Nanobody mutations against Drosophila acylphosphatase

Target, Drosophila acylphosphatase: MSSQIKKSKTTTKKLVKSSPKAQLPKAAAQNQIFSCQFEVFGHVQGVFFRKHTQKKAIELGITGWCMNTTQGTVQGMLEGSLDQMTDMKYWLQHKGSPRSVIEKAVFSENEPLPINNFKMFSIRR

Starting nanobody (both chains numbered sequentially): QLQLVESGGGLVQAGGSMRLSCAASRNISRYNLGWHRQAPGKQRELVAKIMLSFTYYADSVKGRFTISRDNTKNTVYLQMNSLKVEDTAVYYCAAKDWITFETYWGQGTQVTVSS

Backbone model:
Amino acid sequence: MSSQIKKSKTTTKKLVKSSPKAQLPKAAAQNQIFSCQFEVFGHVQGVFFRKHTQKKAIELGITGWCMNTTQGTVQGMLEGSLDQMTDMKYWLQHKGSPRSVIEKAVFSENEPLPINNFKMFSIRR
Amino acid sequence: QLQLVESGGGLVQAGGSMRLSCAASRNISRYNLGWHRQAPGKQRELVAKIMLSFTYYADSVKGRFTISRDNTKNTVYLQMNSLKVEDTAVYYCAAKDWITFETYWGQGTQVTVSS
Repeated sequence: MSSQIKKSKTTTKKLVKSSPKAQLPKAAAQNQIFSCQFEVFGHVQGVFFRKHTQKKAIELGITGWCMNTTQGTVQGMLEGSLDQMTDMKYWLQHKGSPRSVIEKAVFSENEPLPINNFKMFSIRR
Repeated sequence: QLQLVESGGGLVQAGGSMRLSCAASRNISRYNLGWHRQAPGKQRELVAKIMLSFTYYADSVKGRFTISRDNTKNTVYLQMNSLKVEDTAVYYCAAKDWITFETYWGQGTQVTVSS
């Protein structure tokens, strides 16, 4: 079965159930936080990739971390909303730092979190 | 705290095969997993590592050893083929928590390759 559509605005087709939507606090339902592991392959070390990753993460409101591995990759963790994750994953897949060459980026499934594990996005060794 | 228990070691003839297993006491999906080994009088060295779905091997074992994981069984495996006498070592399972960065080690299992 395909994924559920974006959000509440597609409430139309085929629904035989109605639910009392007005009972949920709207703020509590809007910003579910998720976590995701990532690893980026290519020419991504020695080109300020981690610094630019941190800058982009802060810009998007993503917390987590990244580090260079001994295998020549950059790995890390992202925490944020689905919208923030979509934008951050796109950047990691297709943009990167100016001198980097991204061959591929791999991501774990998004896992819901009740609360962030990290307060900021840090570069780790 | 995560506990790791290796099994499957023992005595094997050169050219033979052996499969090591590492059972974890809880879900392993949040850990980077690997196998290390330590031969007598030598420092512990990385043999193989699995990160997400990607694997890395020491040059000395490429093409002969295969690391794999089964998250449903919380188990990591090392298939060792075409064994050589220089593969003789205590083999340790390792897991690194990517939230806390803590590394957990098993007790080790002896692999002895006789000529």

Every structure and outcome here reflects a computed view of the interface rather than a laboratory measurement.

1. Nanobody Leu52 rests against target Gln37, Phe38, Val106 and Ser108, and nanobody Phe54 against target Phe41, Lys104 and Val106. What do Leu52Phe and Phe54Thr do? Prediction: They are expected to enhance affinity, and this variant becomes the template, the design that receives further mutations. The pose shifts, Phe52 adds target Phe107 to its contacts, and Thr54 hydrogen-bonds to target Glu39 while still touching Phe41. The broader ring, the new hydroxyl or both may help.

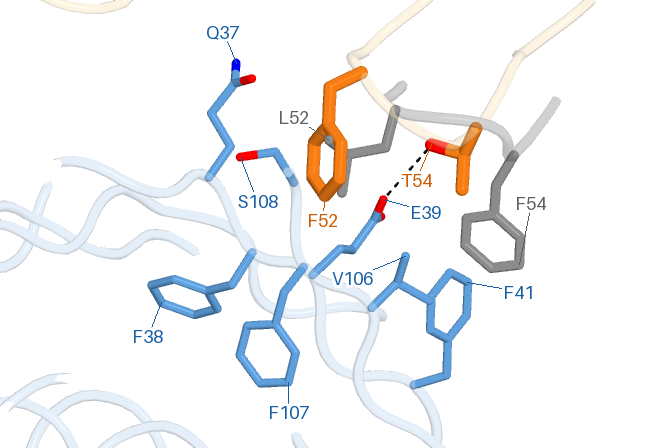
Leu52Phe and Phe54Thr near target Glu39, Phe41 and Phe107, with old side chains gray, new ones orange and target residues blue. Here and below, any dashes link polar atoms that lie close in one sampled model; some don't hold up in repeat predictions, and the text doesn't count them.

2. What follows from Ser53Ala and Lys96Glu, where the serine grazes target Val106 and the lysine has no stable partner? Prediction: Predicted binding is stronger, and both mutations join the template. In a shifted pose, Ala53 makes a backbone hydrogen bond to target Glu39 and nestles against Glu39, Phe41 and Val106. Nanobody Arg30 now lies against target Gln37 and Met77 and forms a salt bridge with Glu111. Alanine may suit its largely nonpolar surroundings, though Glu96, also without a stable partner, could contribute indirectly.

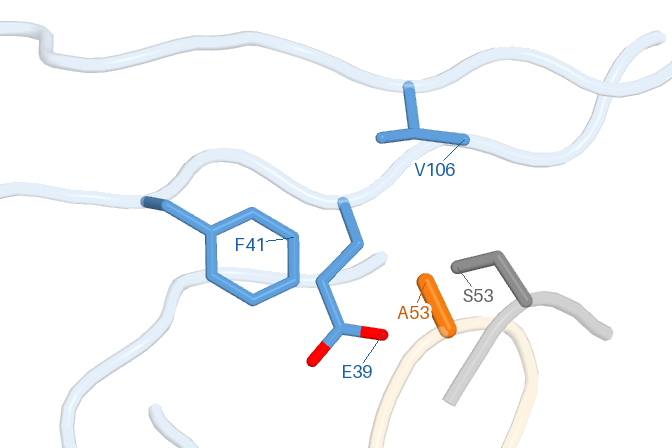
Ser53Ala beside target Glu39, Phe41 and Val106.

3. Nanobody Arg30 pairs with target Glu111, Phe52 covers the target's Phe38 patch, Tyr56 brushes target Thr70 and Gln71, and Phe101 meets target Trp65, Phe118 and Arg124. How do Arg30Ser, Phe52Met, Tyr56Phe and Phe101Asp fare? Prediction: The variant is a far poorer predicted binder, so the template stays. No reliable pose emerges, plausibly because the salt bridge and aromatic packing are removed together.

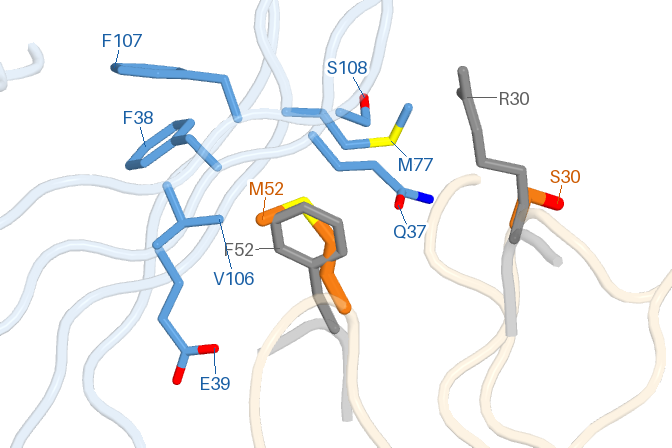
Phe52Met and Arg30Ser with target Gln37, Phe38, Met77 and Phe107.

4. Besides its salt bridge, nanobody Arg30 hydrogen-bonds to target Ser35, while nanobody Ile99 touches target Met77, Asn117 and Phe118. What happens with Arg30His and Ile99Arg? Prediction: The pair is expected to reduce affinity sharply and is dropped. The nanobody's placement becomes uncertain. Histidine, shorter and mostly neutral, probably cannot replace arginine's bonds, but this round does not separate the mutations.

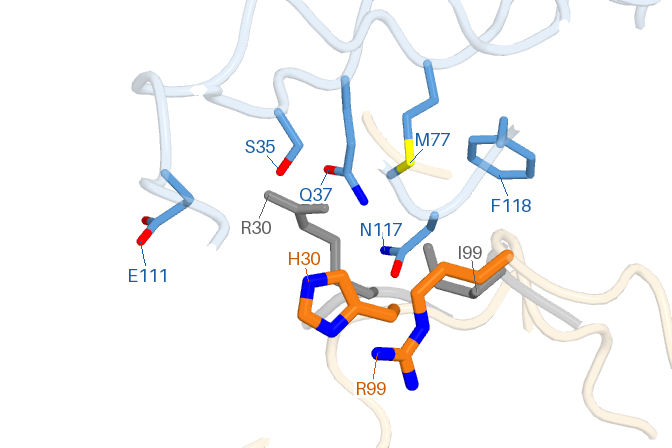
Arg30His and Ile99Arg with target Ser35, Met77, Glu111 and Phe118.

5. Nanobody Met51 touches target Thr69. Nanobody Trp98 spreads over target Gln37, Trp65, Gln75, Gly76 and Met77, with a backbone hydrogen bond to Trp65. What do Met51Lys and Trp98Gln change? Prediction: Predicted binding is weaker, and neither is kept. Lys51 gains a salt bridge to target Glu39 and a hydrogen bond to Gln75, but Gln98 holds only target Trp65. Nanobody Arg30 also loses target Ser35, Gln37 and Glu111. The new polar bonds seemingly cannot offset these losses.

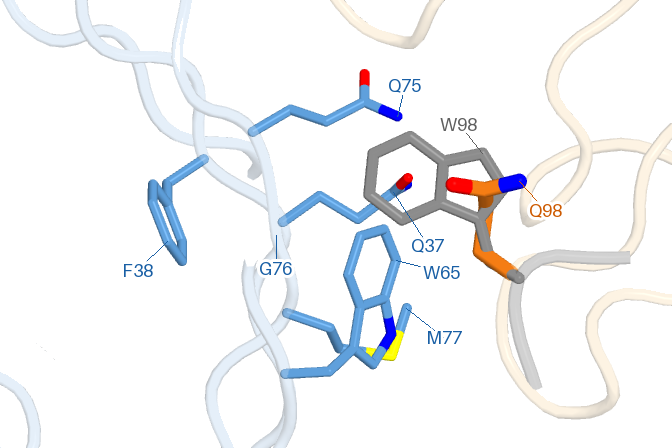
Trp98Gln among target Gln37, Trp65, Gln75 and Met77.

6. Nanobody Asn32 grazes target Gln75, Met51 touches target Thr69, Thr55 has a backbone hydrogen bond to target Gln71, and Ile99 meets target Met77, Asn117 and Phe118. What comes of Asn32Asp, Met51Ser, Thr55His and Ile99Arg? Prediction: This is a better predicted binder, and all four enter the template. Ser51 hydrogen-bonds to target Gln75, Asp32 has no stable partner, His55 skims target Gln71, and Arg99 retains only target Met77. Elsewhere, nanobody Arg30 gains a hydrogen bond to the target's Glu109 backbone, and Phe52 reaches target Glu39. The gains may outweigh the lost contacts. Since Arg99 is tolerated here, Arg30His looks the likelier cause in round 4.

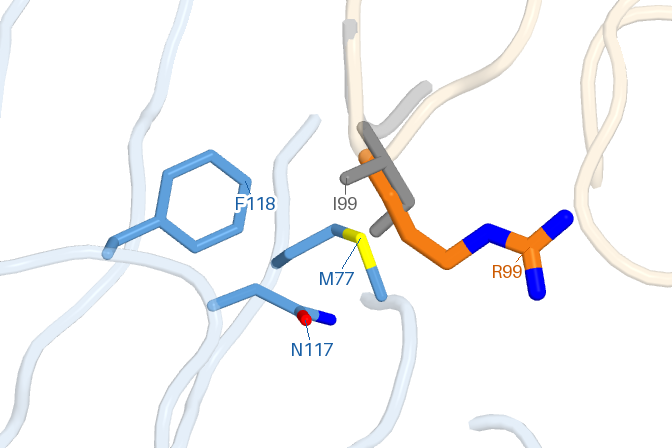
Ile99Arg beside target Met77, Asn117 and Phe118.

7. Nanobody His55 and Tyr56 both lightly touch target Gln71. What is the effect of His55Asn and Tyr56His? Prediction: Predicted binding is much weaker, leaving the template unchanged. There is no dependable pose, a result that such slight contacts do not explain.

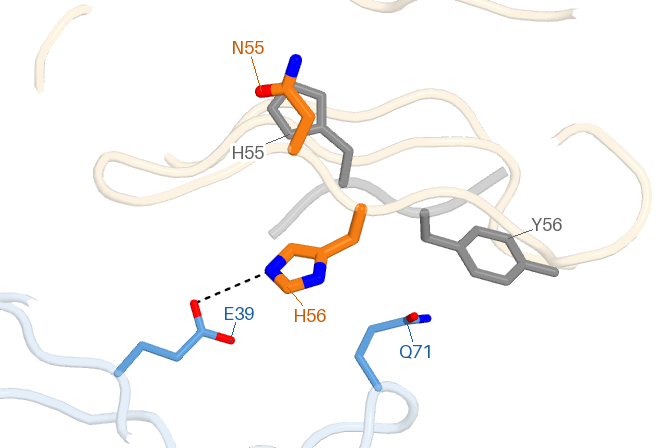
His55Asn and Tyr56His near target Glu39 and Gln71.

8. Nanobody Arg30 pairs with target Glu111, Ser51 and Thr54 hydrogen-bond to target Gln75 and Glu39 respectively, and Arg99 leans on target Met77. How do Arg30Phe, Ser51Arg, Thr54Val and Arg99Glu compare? Prediction: They are expected to reduce affinity greatly and are discarded. The complex has no convincing arrangement. Lost polar bonds are a possible cause: valine, for example, resembles threonine in shape but lacks its hydroxyl.

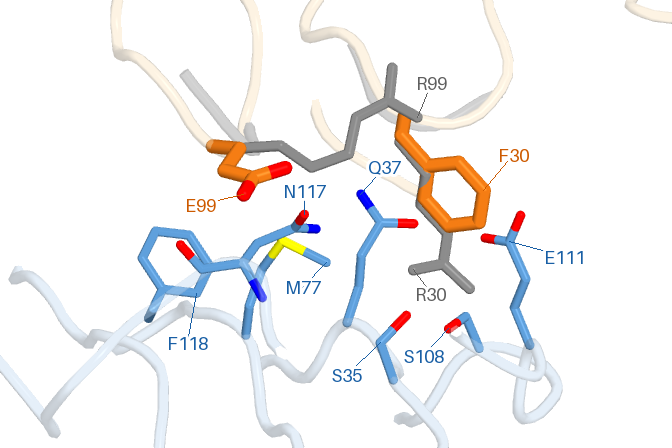
Arg30Phe and Arg99Glu overlaid on the template's pose, with target Ser35, Met77 and Glu111.

9. What about Asp32Phe and Ser51Arg, where the aspartate has no lasting contact and the serine bonds to target Gln75? Prediction: A far poorer predicted binder results, and the template stands. The pose is uncertain. Both replacements are much larger, so either might crowd the interface.

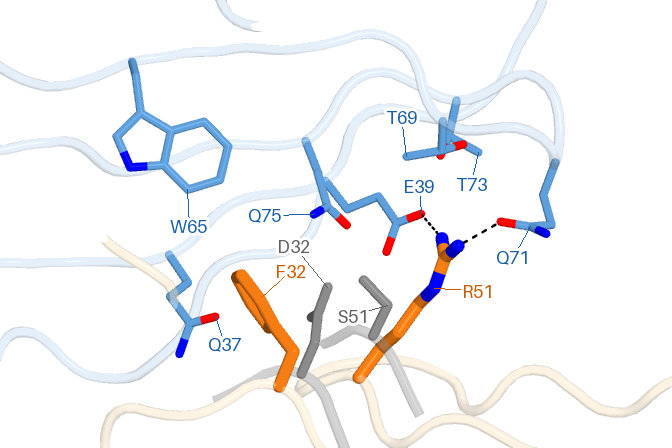
Ser51Arg and Asp32Phe with target Glu39, Thr69 and Gln75.

10. Nanobody Ala53 sits against target Glu39, Phe41 and Val106, and nanobody Phe101 against target Trp65, Phe118 and Arg124. What do Ala53Leu and Phe101Ile bring? Prediction: Predicted binding is far weaker, and the pair is set aside. No clear binding mode remains. Leucine may be too bulky to preserve the backbone hydrogen bond at position 53, and isoleucine lacks a flat ring to offer aromatic neighbors.

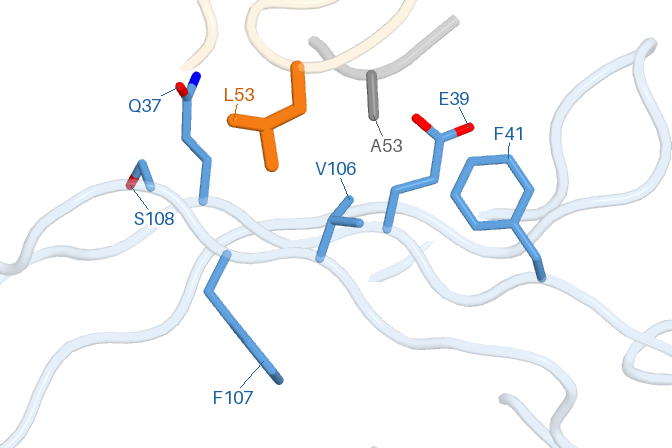
Ala53Leu near target Glu39, Phe41 and Val106.

11. Nanobody Arg30 bonds to target Ser35, Glu109 and Glu111 and lies along Gln37 and Met77, whereas nanobody Tyr31 has no consistent partner. How do Arg30Phe and Tyr31Phe turn out? Prediction: They are expected to reduce affinity and are not retained. Phe30 presses against target Gln37, Met77 and Glu111, Phe31 stays unengaged, and nanobody Arg99 picks up target Asn117. Because packing survives, the missing hydrogen bonds and salt bridge are the likeliest cost.

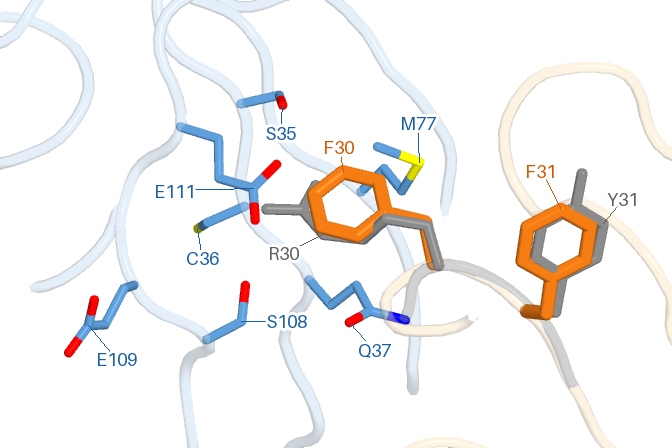
Arg30Phe and Tyr31Phe with target Ser35, Gln37, Glu109 and Glu111.

12. Nanobody Phe52 covers the target's Phe38 patch, Trp98 and Phe101 both meet target Trp65, and Glu96 now brushes target Arg124. What results from Phe52Gly, Glu96Ala, Trp98Leu and Phe101Val? Prediction: The variant is a much poorer predicted binder and is dropped. It cannot be placed reliably, probably because smaller residues leave bare the surfaces that the aromatic rings cover.

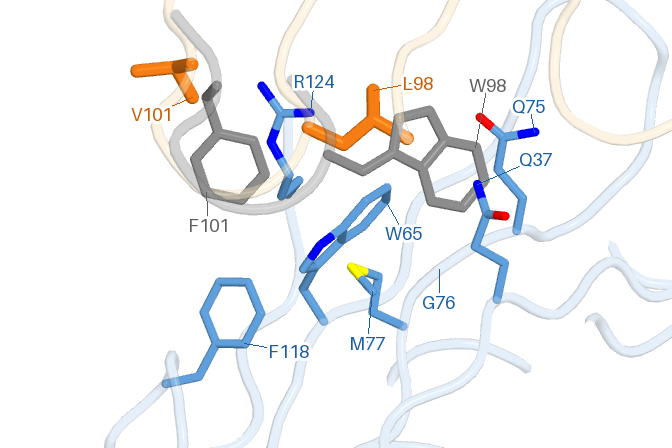
Trp98Leu and Phe101Val overlaid on the template's pose, with target Trp65, Met77 and Phe118.

13. Nanobody Arg30, Ser51 and Ala53 bond to target Glu111, Gln75 and Glu39 respectively, while Phe52 reaches target Phe38 and Phe107. What do Arg30Leu, Ser51Arg, Phe52Leu and Ala53Asn do? Prediction: The template stays, since predicted binding is far weaker. With no trustworthy pose, lost bonds, reduced packing and crowding all remain possible reasons. Ser51Arg also accompanies the large losses in rounds 8 and 9, but never appears alone.

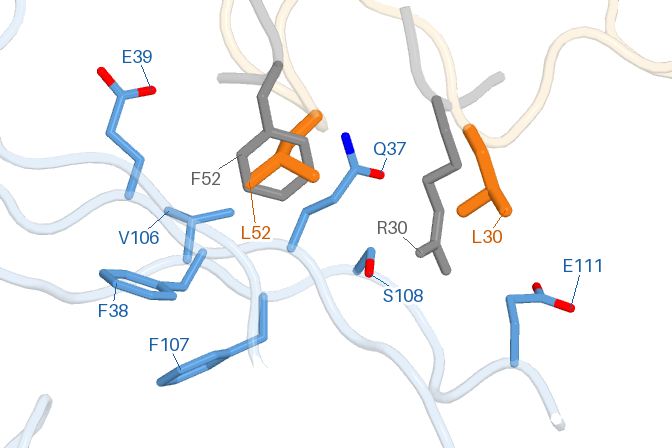
Phe52Leu and Arg30Leu with target Gln37, Phe38, Phe107 and Glu111.

14. Nanobody residues 51 to 54 contact target Gln75, Glu39, Phe41 and the stretch from Val106 to Ser108. What if Ser51Met, Phe52Leu, Ala53Ser and Thr54Phe restore the starting residues? Prediction: This is expected to reduce affinity markedly and is not adopted. The pose is unresolved. Undoing mutations from rounds 1, 2 and 6 removes the hydroxyls at 51 and 54 and the ring at 52, suggesting that this segment matters to the template's fit.

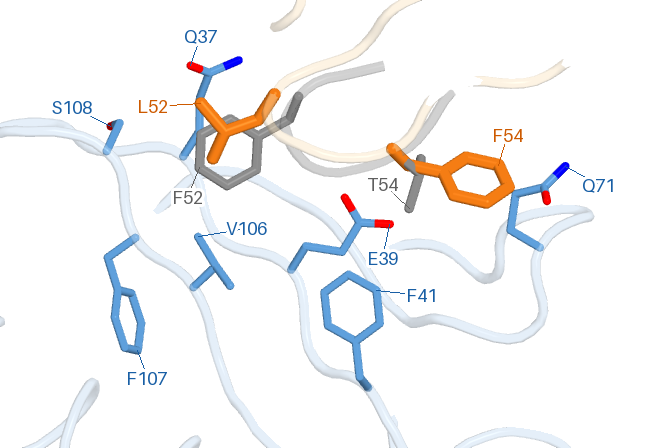
Thr54Phe and Phe52Leu overlaid on the template's pose, with target Glu39, Phe41 and Val106.

15. Nanobody Asp32 lacks a regular partner, and Phe101 lies among target Trp65, Phe118 and Arg124. How do Asp32His and Phe101Glu fare? Prediction: They give a far poorer predicted binder and are left out. No credible pose appears. Glutamate could in principle pair with target Arg124, but like aspartate in round 3 it probably suits the aromatic neighbors badly. His32 may also contribute.

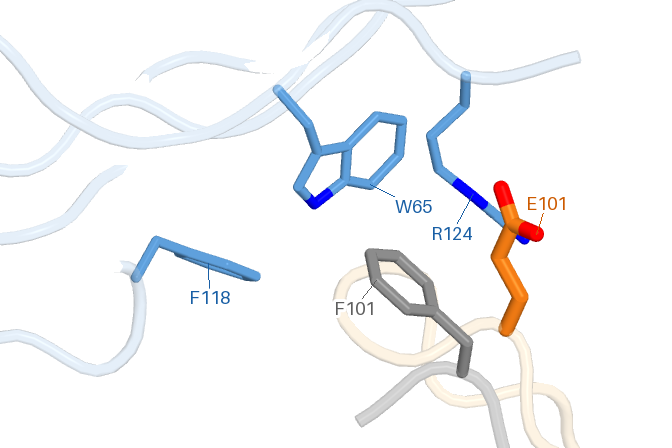
Phe101Glu overlaid on the template's pose, with target Trp65, Phe118 and Arg124.

16. Nanobody Ser29 grazes target Gln37, and Trp98 spans target Gln37, Trp65 and Gln75 to Met77. What follows from Ser29Ile and Trp98Phe? Prediction: Predicted binding is much weaker, so the template holds. The binding geometry is uncertain. Phenylalanine may be too small to replace tryptophan's double ring, although added bulk at position 29 could also interfere.

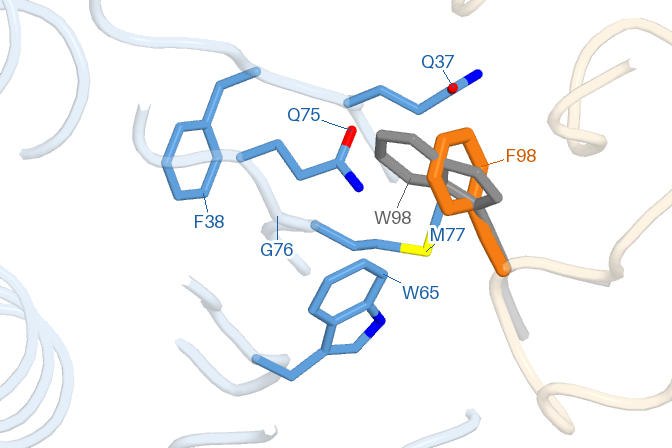
Trp98Phe among target Gln37, Trp65, Gly76 and Met77.

The best design overall is the template from round 6, a far better predicted binder than the start. It carries Asn32Asp, Met51Ser, Leu52Phe, Ser53Ala, Phe54Thr, Thr55His, Lys96Glu and Ile99Arg.

Final nanobody: QLQLVESGGGLVQAGGSMRLSCAASRNISRYDLGWHRQAPGKQRELVAKISFATHYYADSVKGRFTISRDNTKNTVYLQMNSLKVEDTAVYYCAAEDWRTFETYWGQGTQVTVSS

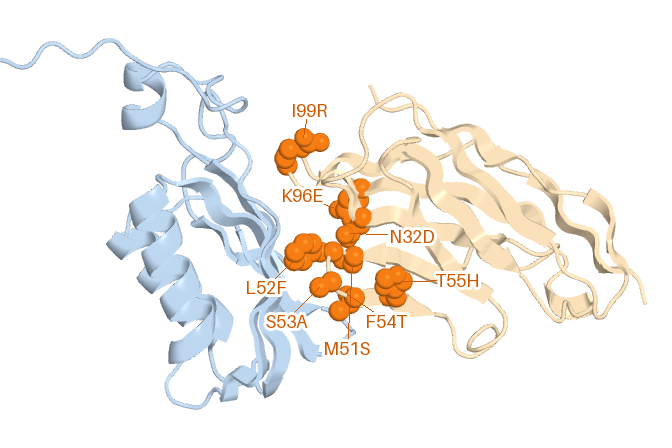
The whole final complex, with the target pale blue, the nanobody pale orange and side chains that differ from the start as orange spheres.

On this largely beta-strand face of the target, the predictions favor broad aromatic packing supported by polar bonds. The nanobody's rings are Phe52 over target Gln37 to Glu39 and Val106 to Ser108, Trp98 across target Trp65 and Met77, and Phe101 among target Trp65, Phe118 and Arg124. Around Phe52 they favor small residues: Ser51 bonding to target Gln75, and Ala53 and Thr54 bonding to target Glu39. At nanobody position 30 they favor arginine, long and positively charged, reaching target Ser35, the Glu109 backbone and Glu111. Position 99 accommodates isoleucine or arginine against target Met77.

The predictions argue against replacing nanobody Arg30, shrinking the three aromatic residues, placing an acid at 101, or putting arginine at 51 or larger residues at 53. Even the lightly engaged His55 and Tyr56 deserve caution. Because every round combines mutations, these preferences for single positions remain inferences.